Engineer: The target is a C4-type zinc ribbon domain-containing protein from Candidatus Glassbacteria.

Target sequence: MHESQLRLLMFLQDLLFLQKEMQDFQVVEKYEEMGFPLDRKEKIEEAIREVTEQLDRDLYHRFQQLAKKYDRPMAPVKKGVCYGCFVAAPTGSKLITQHKDIIEFCNHCGRILYRTD

Starting minibinder: NKTEVMKELLEILQNSIKWFEKEIKKLEELIKNSSGPEKEIIKKKYARAKKYYNRYKRVAQYIIYYLEEQ

Computed backbone of the complex, before any changes:
Amino acid sequence: MHESQLRLLMFLQDLLFLQKEMQDFQVVEKYEEMGFPLDRKEKIEEAIREVTEQLDRDLYHRFQQLAKKYDRPMAPVKKGVCYGCFVAAPTGSKLITQHKDIIEFCNHCGRILYRTD
Amino acid sequence: NKTEVMKELLEILQNSIKWFEKEIKKLEELIKNSSGPEKEIIKKKYARAKKYYNRYKRVAQYIIYYLEEQ
Repeated sequence: MHESQLRLLMFLQDLLFLQKEMQDFQVVEKYEEMGFPLDRKEKIEEAIREVTEQLDRDLYHRFQQLAKKYDRPMAPVKKGVCYGCFVAAPTGSKLITQHKDIIEFCNHCGRILYRTD
Repeated sequence: NKTEVMKELLEILQNSIKWFEKEIKKLEELIKNSSGPEKEIIKKKYARAKKYYNRYKRVAQYIIYYLEEQ
């Protein structure tokens, strides 16, 4: 079954946050005290590669560029408002992936938009 | 294989979630029984633990969904 590109991006965003948190020396020290397996870093990296390999290359590139500007490259749209920048009527450009997903970007901040319903 | 990687990570995260649940309950008790500068240190630890707990829960949910769609 083909995973939606938006769901894969949301997954990737959280995996990258998890990876960053695992690189914090104070966090690693606490995890070792709690008895967490030392090999979890490698499993996170493998999961990131797995998700990244399933992403449209142009979409992944745009996600990376947004990640340089924002801690959260993606934002929900609620009642016509981008919750990344809080500007109304944010729909601007679109990208159609190789998997035929239609990806919308905020016209103001450029974040990748998703619906929470 | 791809499914194996995700299953292994899920198990690790579920164990971590259990640890954070226990840590959060412990920190809540310590906050009630503390004052002054000590209380603020404990509140920071609590906020950090909640942040990681919530992320671990969310990532685990994504993995479960991912595995169900394979």

Analyst: All structures and outcomes here are model predictions, untested by experiment.

Engineer: Step one changes the binder's second helix with K45E, R58E and Y65N. What happens?

Analyst: K45 has no steady partner, R58 forms a salt bridge with target D14, and Y65 rests against target R7. The variant comes out plainly behind, with no reliable placement on the target. Glutamate might repel D14, but the changes aren't separated.

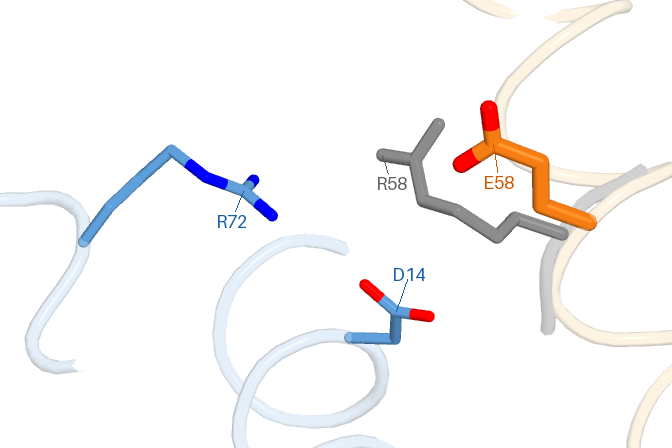
R58E near target D14 and R72, with the old side chain gray, the new one orange and target residues blue. Throughout, dashed lines are the polar contacts of just the one model drawn; a bond that most other predictions lack is treated as absent in the text.

Engineer: What about K45R, R55H and E69D, in the same helix?

Analyst: K45 is free, R55 bridges to target D14 and E21, and E69 pairs with target R7. The modelled interface clearly deteriorates. H55 hydrogen-bonds to E21 but loses the bridges, while D69 sits near the target's like-charged E3. Either could contribute.

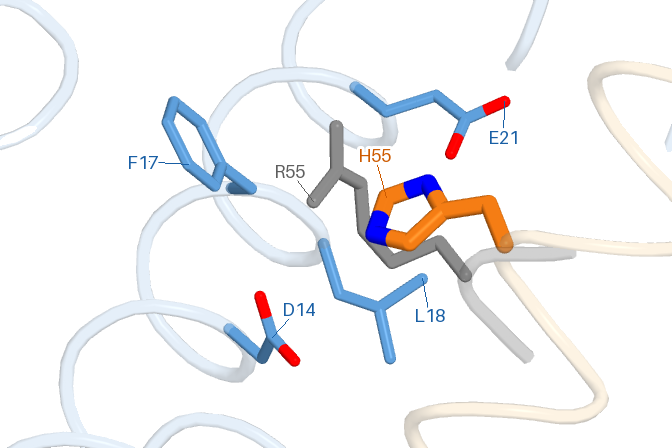
R55H with target D14, F17, L18 and E21.

Engineer: And Y56R alone, also in helix two?

Analyst: Y56 lies against target L18 and hydrogen-bonds to target Y31. The variant comes out far ahead and becomes the current lead. Arginine only grazes L18 and E21, while binder I12 gains target F36. Positive charge may suit the acidic surroundings, though these contacts don't explain so large a gain.

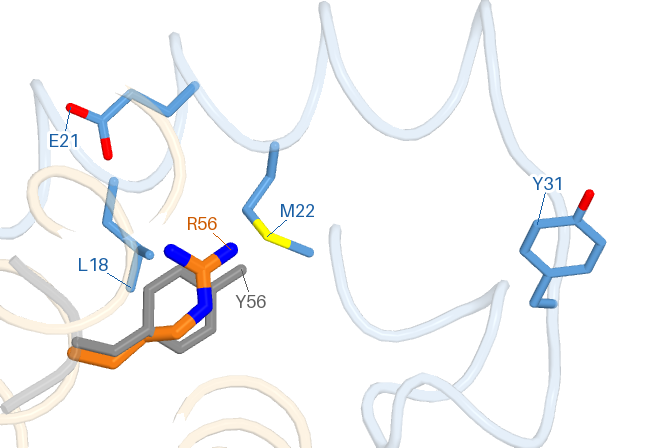
Y56R with target L18, E21, M22 and Y31.

Engineer: Next are L9I and F20R in helix one, and K51A in helix two.

Analyst: L9 touches target I44, F20 has no steady partner in this lead, and K51 brushes target E21. The prediction puts this far behind. I9 still reaches I44 and R20 skims target Y31, but binder I12 loses F36. No single cause stands out.

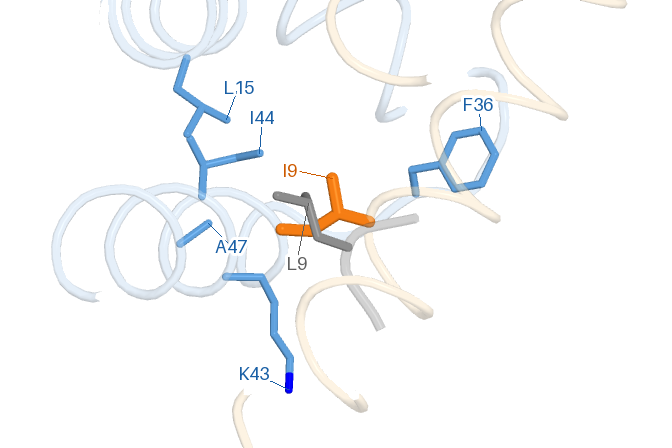
L9I with target L15, F36, K43, I44 and A47.

Engineer: How do E8W and E69K fare, near opposite ends of the binder?

Analyst: E8 pairs with target K43, and E69 sits against target E3. The modelled interface deteriorates sharply. Both replacements make only glancing contact. Losing the K43 salt bridge may outweigh any relief of repulsion at E3.

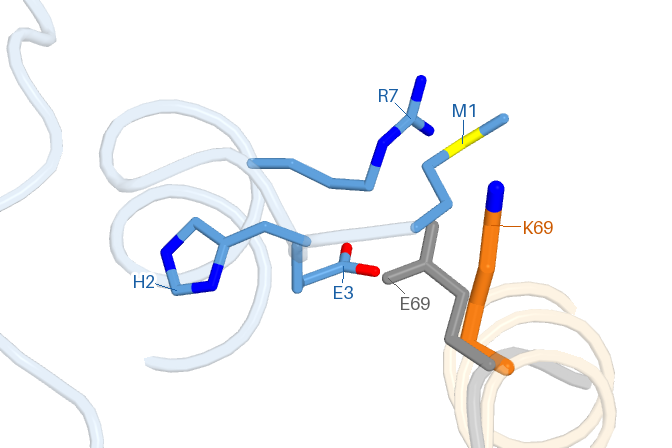
E69K with target M1, H2, E3 and R7.

Engineer: What does F20L do by itself?

Analyst: F20 has no lasting target contact here. The prediction is essentially level, so the lead stays. Leucine reaches target M34, apparently to little effect.

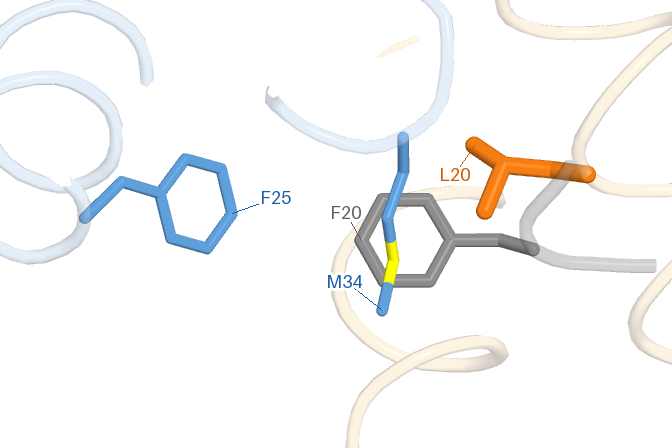
F20L with target F25 and M34.

Engineer: Then L9M and I12T in helix one, with R56E?

Analyst: L9 meets target I44, I12 meets target F36 and R40, and R56 grazes target L18 and E21. This falls far behind. M9 keeps I44, but T12 loses F36. E56 bridges to R40 and hydrogen-bonds to target Y31, yet puts negative charge beside E21. That repulsion and the lost hydrophobic contact are both suspects.

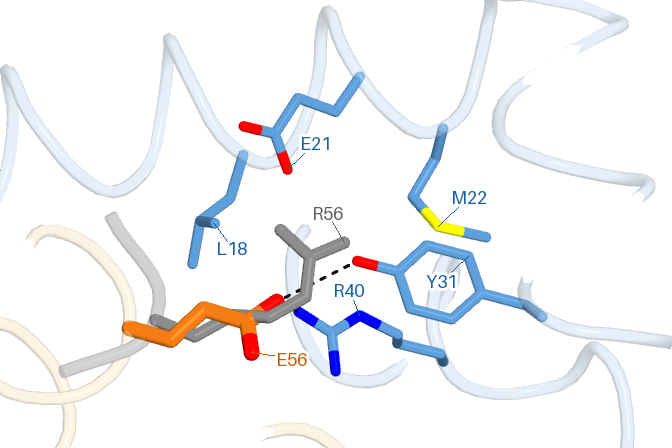
R56E with target L18, E21, M22, Y31 and R40.

Engineer: Take L9D with L13A, one helical turn apart.

Analyst: These leucines touch target I44 and F36, respectively. The variant lands far behind, without a dependable binding position. Introducing charge into a hydrophobic patch while trimming its neighbour is probably costly.

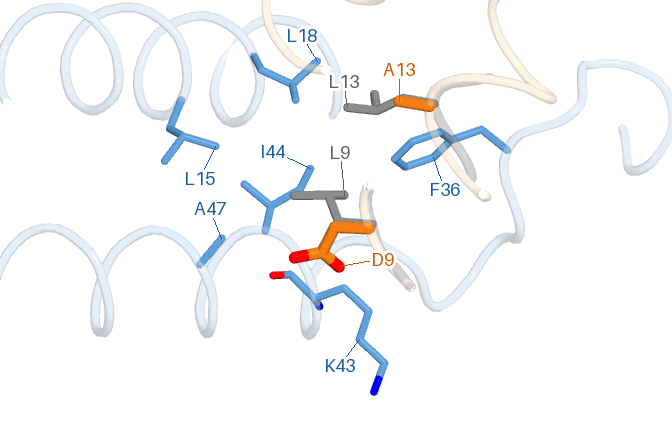
L9D and L13A laid onto the earlier design's pose, near target L15, F36 and I44.

Engineer: And L9F with W19F, both in helix one?

Analyst: L9 contacts target I44, while W19 lies against target E33 and M34 and hydrogen-bonds to the E33 backbone. The modelled interface plainly deteriorates. F9 also reaches target L15, L18 and A47, but F19 cannot make that hydrogen bond, and binder Y66 loses target F11 and Q54. The added bulk may shift the binder.

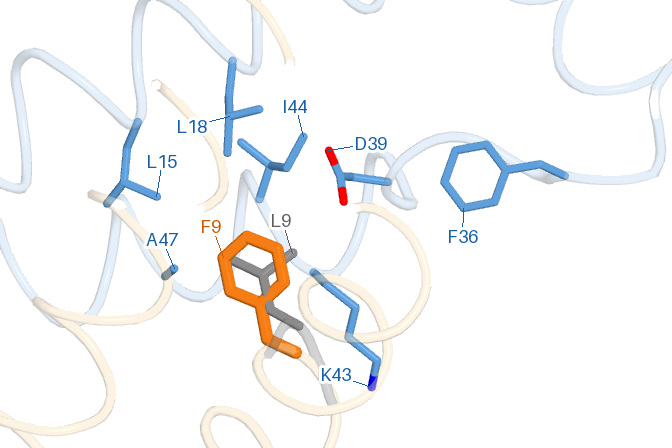
L9F with target L15, L18, K43, I44 and A47.

Engineer: What about V5I early in helix one and Y66W late in helix two?

Analyst: V5 touches target E46. Y66 lies against target F11 and hydrogen-bonds to target Q54. The pair comes out clearly ahead and becomes the current lead. Both keep those partners. Larger side chains may fit more snugly, with tryptophan still able to donate a hydrogen bond, but neither can be credited alone.

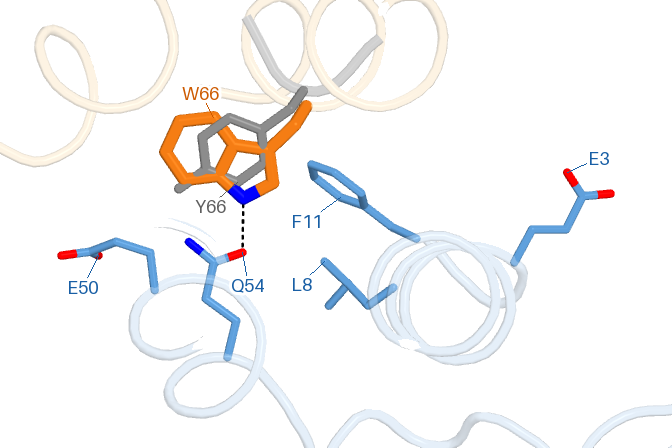
Y66W with target F11, E50 and Q54.

Engineer: Now I5G, with R55H and Y62R in helix two.

Analyst: I5 touches target E46, R55 bridges to target D14 and E21, and Y62 covers target R7, M10, F11 and D14. The prediction hardly moves, and the lead stands. G5 loses most contact and H55 gives up the bridges, but R62 forms its own to D14, which may compensate.

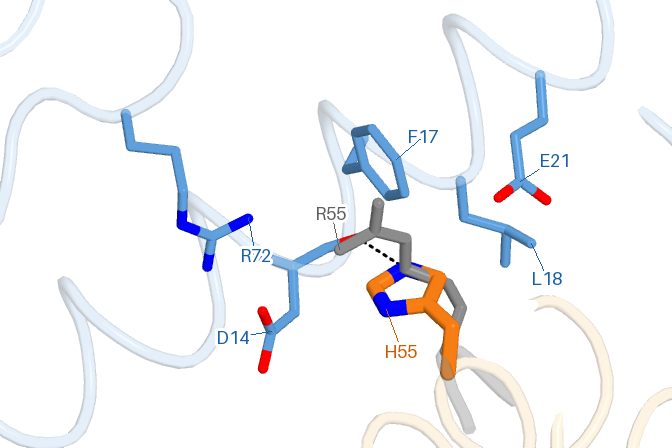
R55H with target D14, F17, L18, E21 and R72.

Engineer: How about I12L, R55I and Y65R?

Analyst: I12 meets target F36 and R40, R55 bridges to target D14 and E21, and Y65 leans on target R7. The modelled interface deteriorates greatly. L12 loses F36, I55 keeps hydrophobic contacts but no bridges, and R65 brings positive charge to R7. Each is a plausible cost.

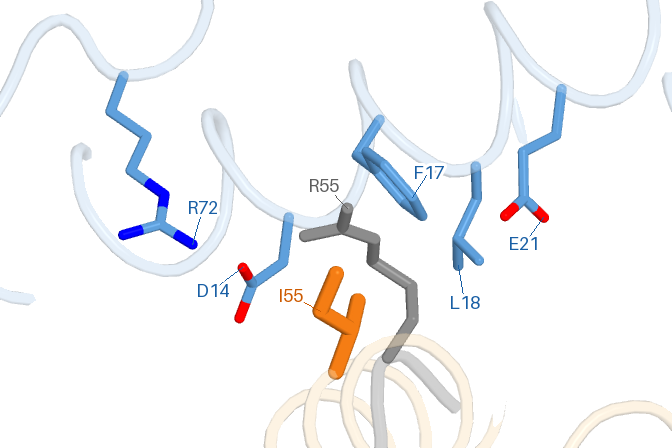
R55I with target D14, F17, L18 and E21.

Engineer: And I5L and L9A, with I63H in helix two?

Analyst: The old residues touch target E46, I44 and F11, respectively. This comes out far behind, and no trustworthy arrangement emerges. Polar histidine may suit F11 poorly, although that change isn't isolated.

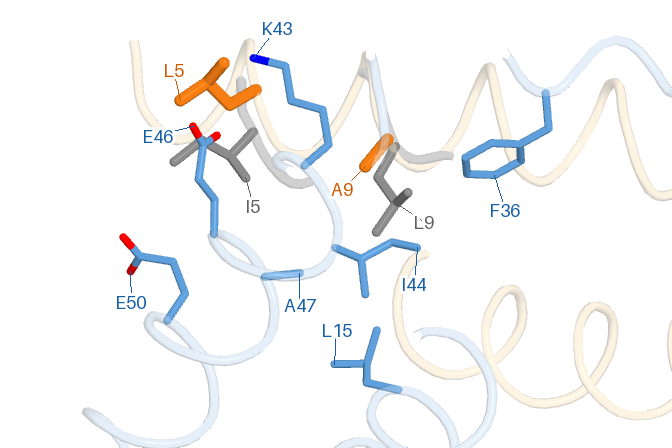
I5L and L9A laid onto the earlier design's pose, near target K43, I44, E46 and A47.

Engineer: What does Y62H do alone?

Analyst: Y62 spans target R7, M10, F11 and D14. The result is about even, so it isn't kept. Histidine gives up R7 but hydrogen-bonds to D14, seemingly a fair exchange.

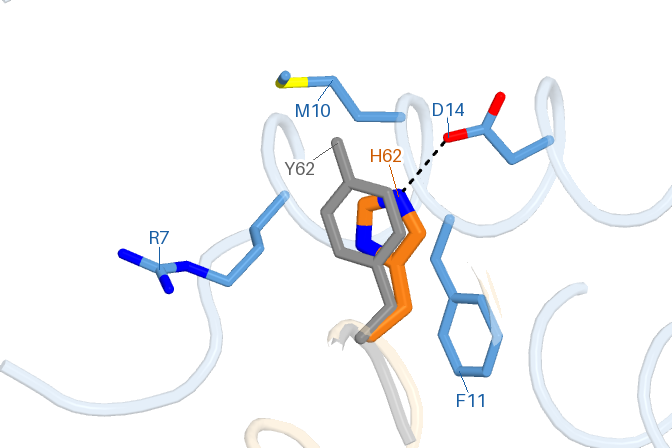
Y62H with target R7, M10, F11 and D14.

Engineer: Suppose Y62H comes with L9A and K45N.

Analyst: Y62 has those same partners, L9 touches target I44, and K45 is free. The modelled interface clearly improves, making this the current lead. H62 again bonds to D14, and N45 brushes target Y31. A9 makes only light contact, while binder L13 gains I44 and binder I12 gains target K43. Alanine may let helix one settle closer. Since Y62H alone is neutral, the gain seems to need at least one companion change.

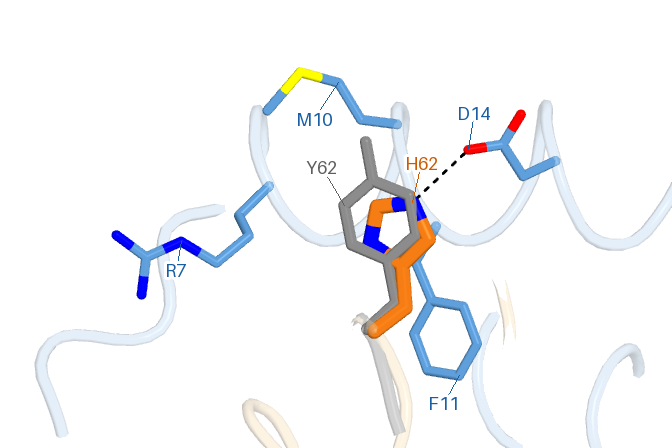
Y62H in this combination, with target R7, M10, F11 and D14.

Engineer: Next, F20R and E23M in helix one, with H62F?

Analyst: F20 now rests on target Y31 and F36, E23 touches target M34, and H62 bonds to target D14. The prediction places this far behind. R20 hydrogen-bonds to Y31 but loses F36, M23 finds no steady partner, and F62 loses D14. Weaker aromatic packing and the missing D14 bond could both matter.

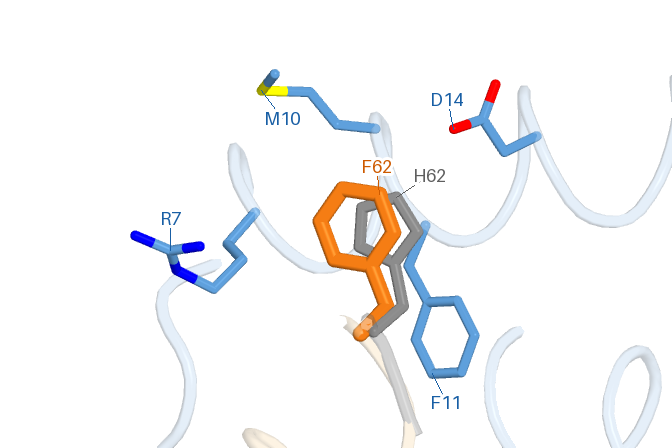
H62F with target R7, M10, F11 and D14.

Engineer: What of I5L, M6R and A9F, all in helix one?

Analyst: I5 touches target E46, M6 nestles against target F11, A47 and E50, and A9 skims target K43, I44 and A47. The variant is plainly behind. L5 keeps E46, while R6 trades its packing for a salt bridge to E50. F9 reaches target L15, but binder L13 loses I44, perhaps because the ring holds the helix away.

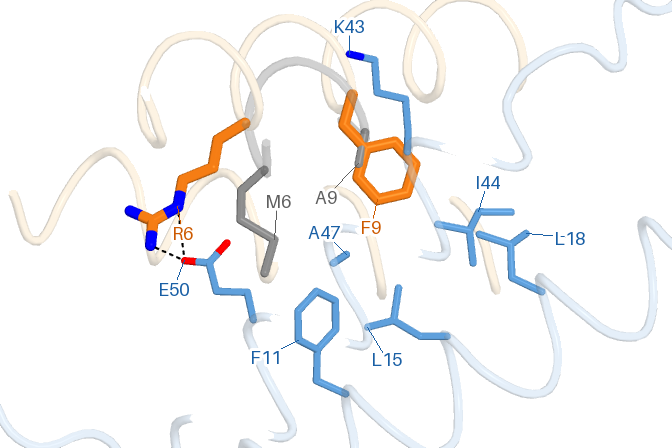
A9F and M6R with target F11, L15, I44, A47 and E50.

Engineer: And F20L with R56N?

Analyst: F20 contacts target Y31 and F36. In this lead, R56 lies along target L18 and bridges to target E21 and D39. The modelled interface deteriorates sharply. L20 has no steady contact, and the short, neutral N56 loses the bridges. That loss is a likely cause, but the earlier neutral F20L can't clear leucine, because F20 has since gained partners.

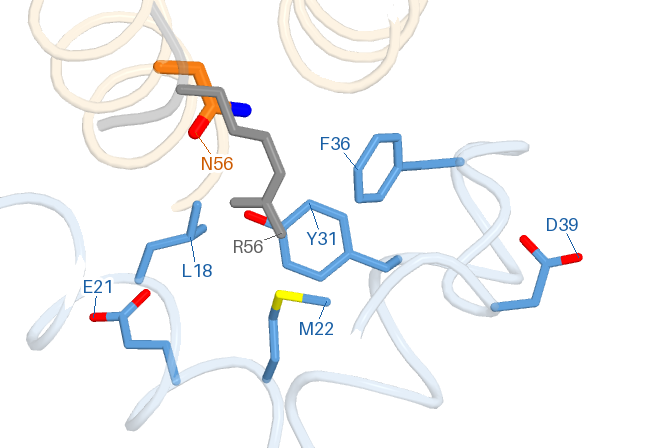
R56N with target L18, E21, Y31 and D39.

Engineer: Which design is best overall?

Analyst: The lead carrying V5I, L9A, K45N, Y56R, Y62H and Y66W. It comes out far ahead of the start, with a confidently predicted interface.

Final sequence: NKTEIMKEALEILQNSIKWFEKEIKKLEELIKNSSGPEKEIIKKNYARAKKYYNRRKRVAQHIIYWLEEQ

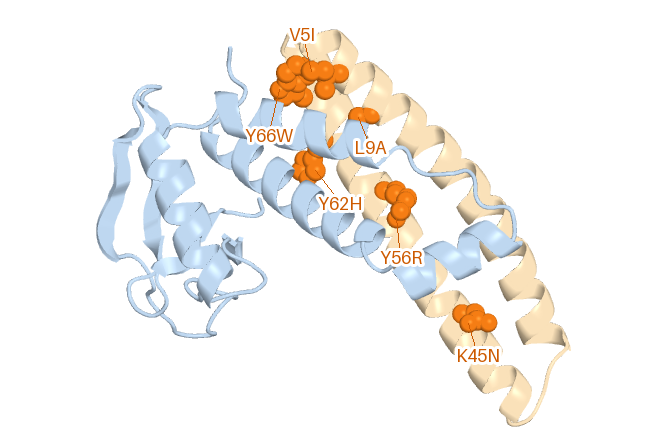
The final complex, with the target pale blue, the binder pale orange and side chains differing from the start as orange spheres.

Engineer: So what does this target want from a binder?

Analyst: The predictions favor positive charge from helix two: binder R55, R56 and R58 face the target's acidic D14, E21 and D39, and Y56R is the only isolated gain. Binder position 62 appears to suit a side chain that can bond to D14. Binder M6, I63 and W66 provide hydrophobic cover for target F11, with W66 also bonding to Q54.

Along helix one, they favor a small residue at 9, at least alongside N45 and H62, with hydrophobic I12 and L13 nearby. Aromatic W19 and F20 meet target Y31 and F36, and acidic E8 pairs with target K43.

Though the evidence comes from combined changes, the predictions argue against acids at binder positions 9, 56 and 58, phenylalanine at 9, arginine at 6, 20 or 65, and giving up salt bridges without a replacement.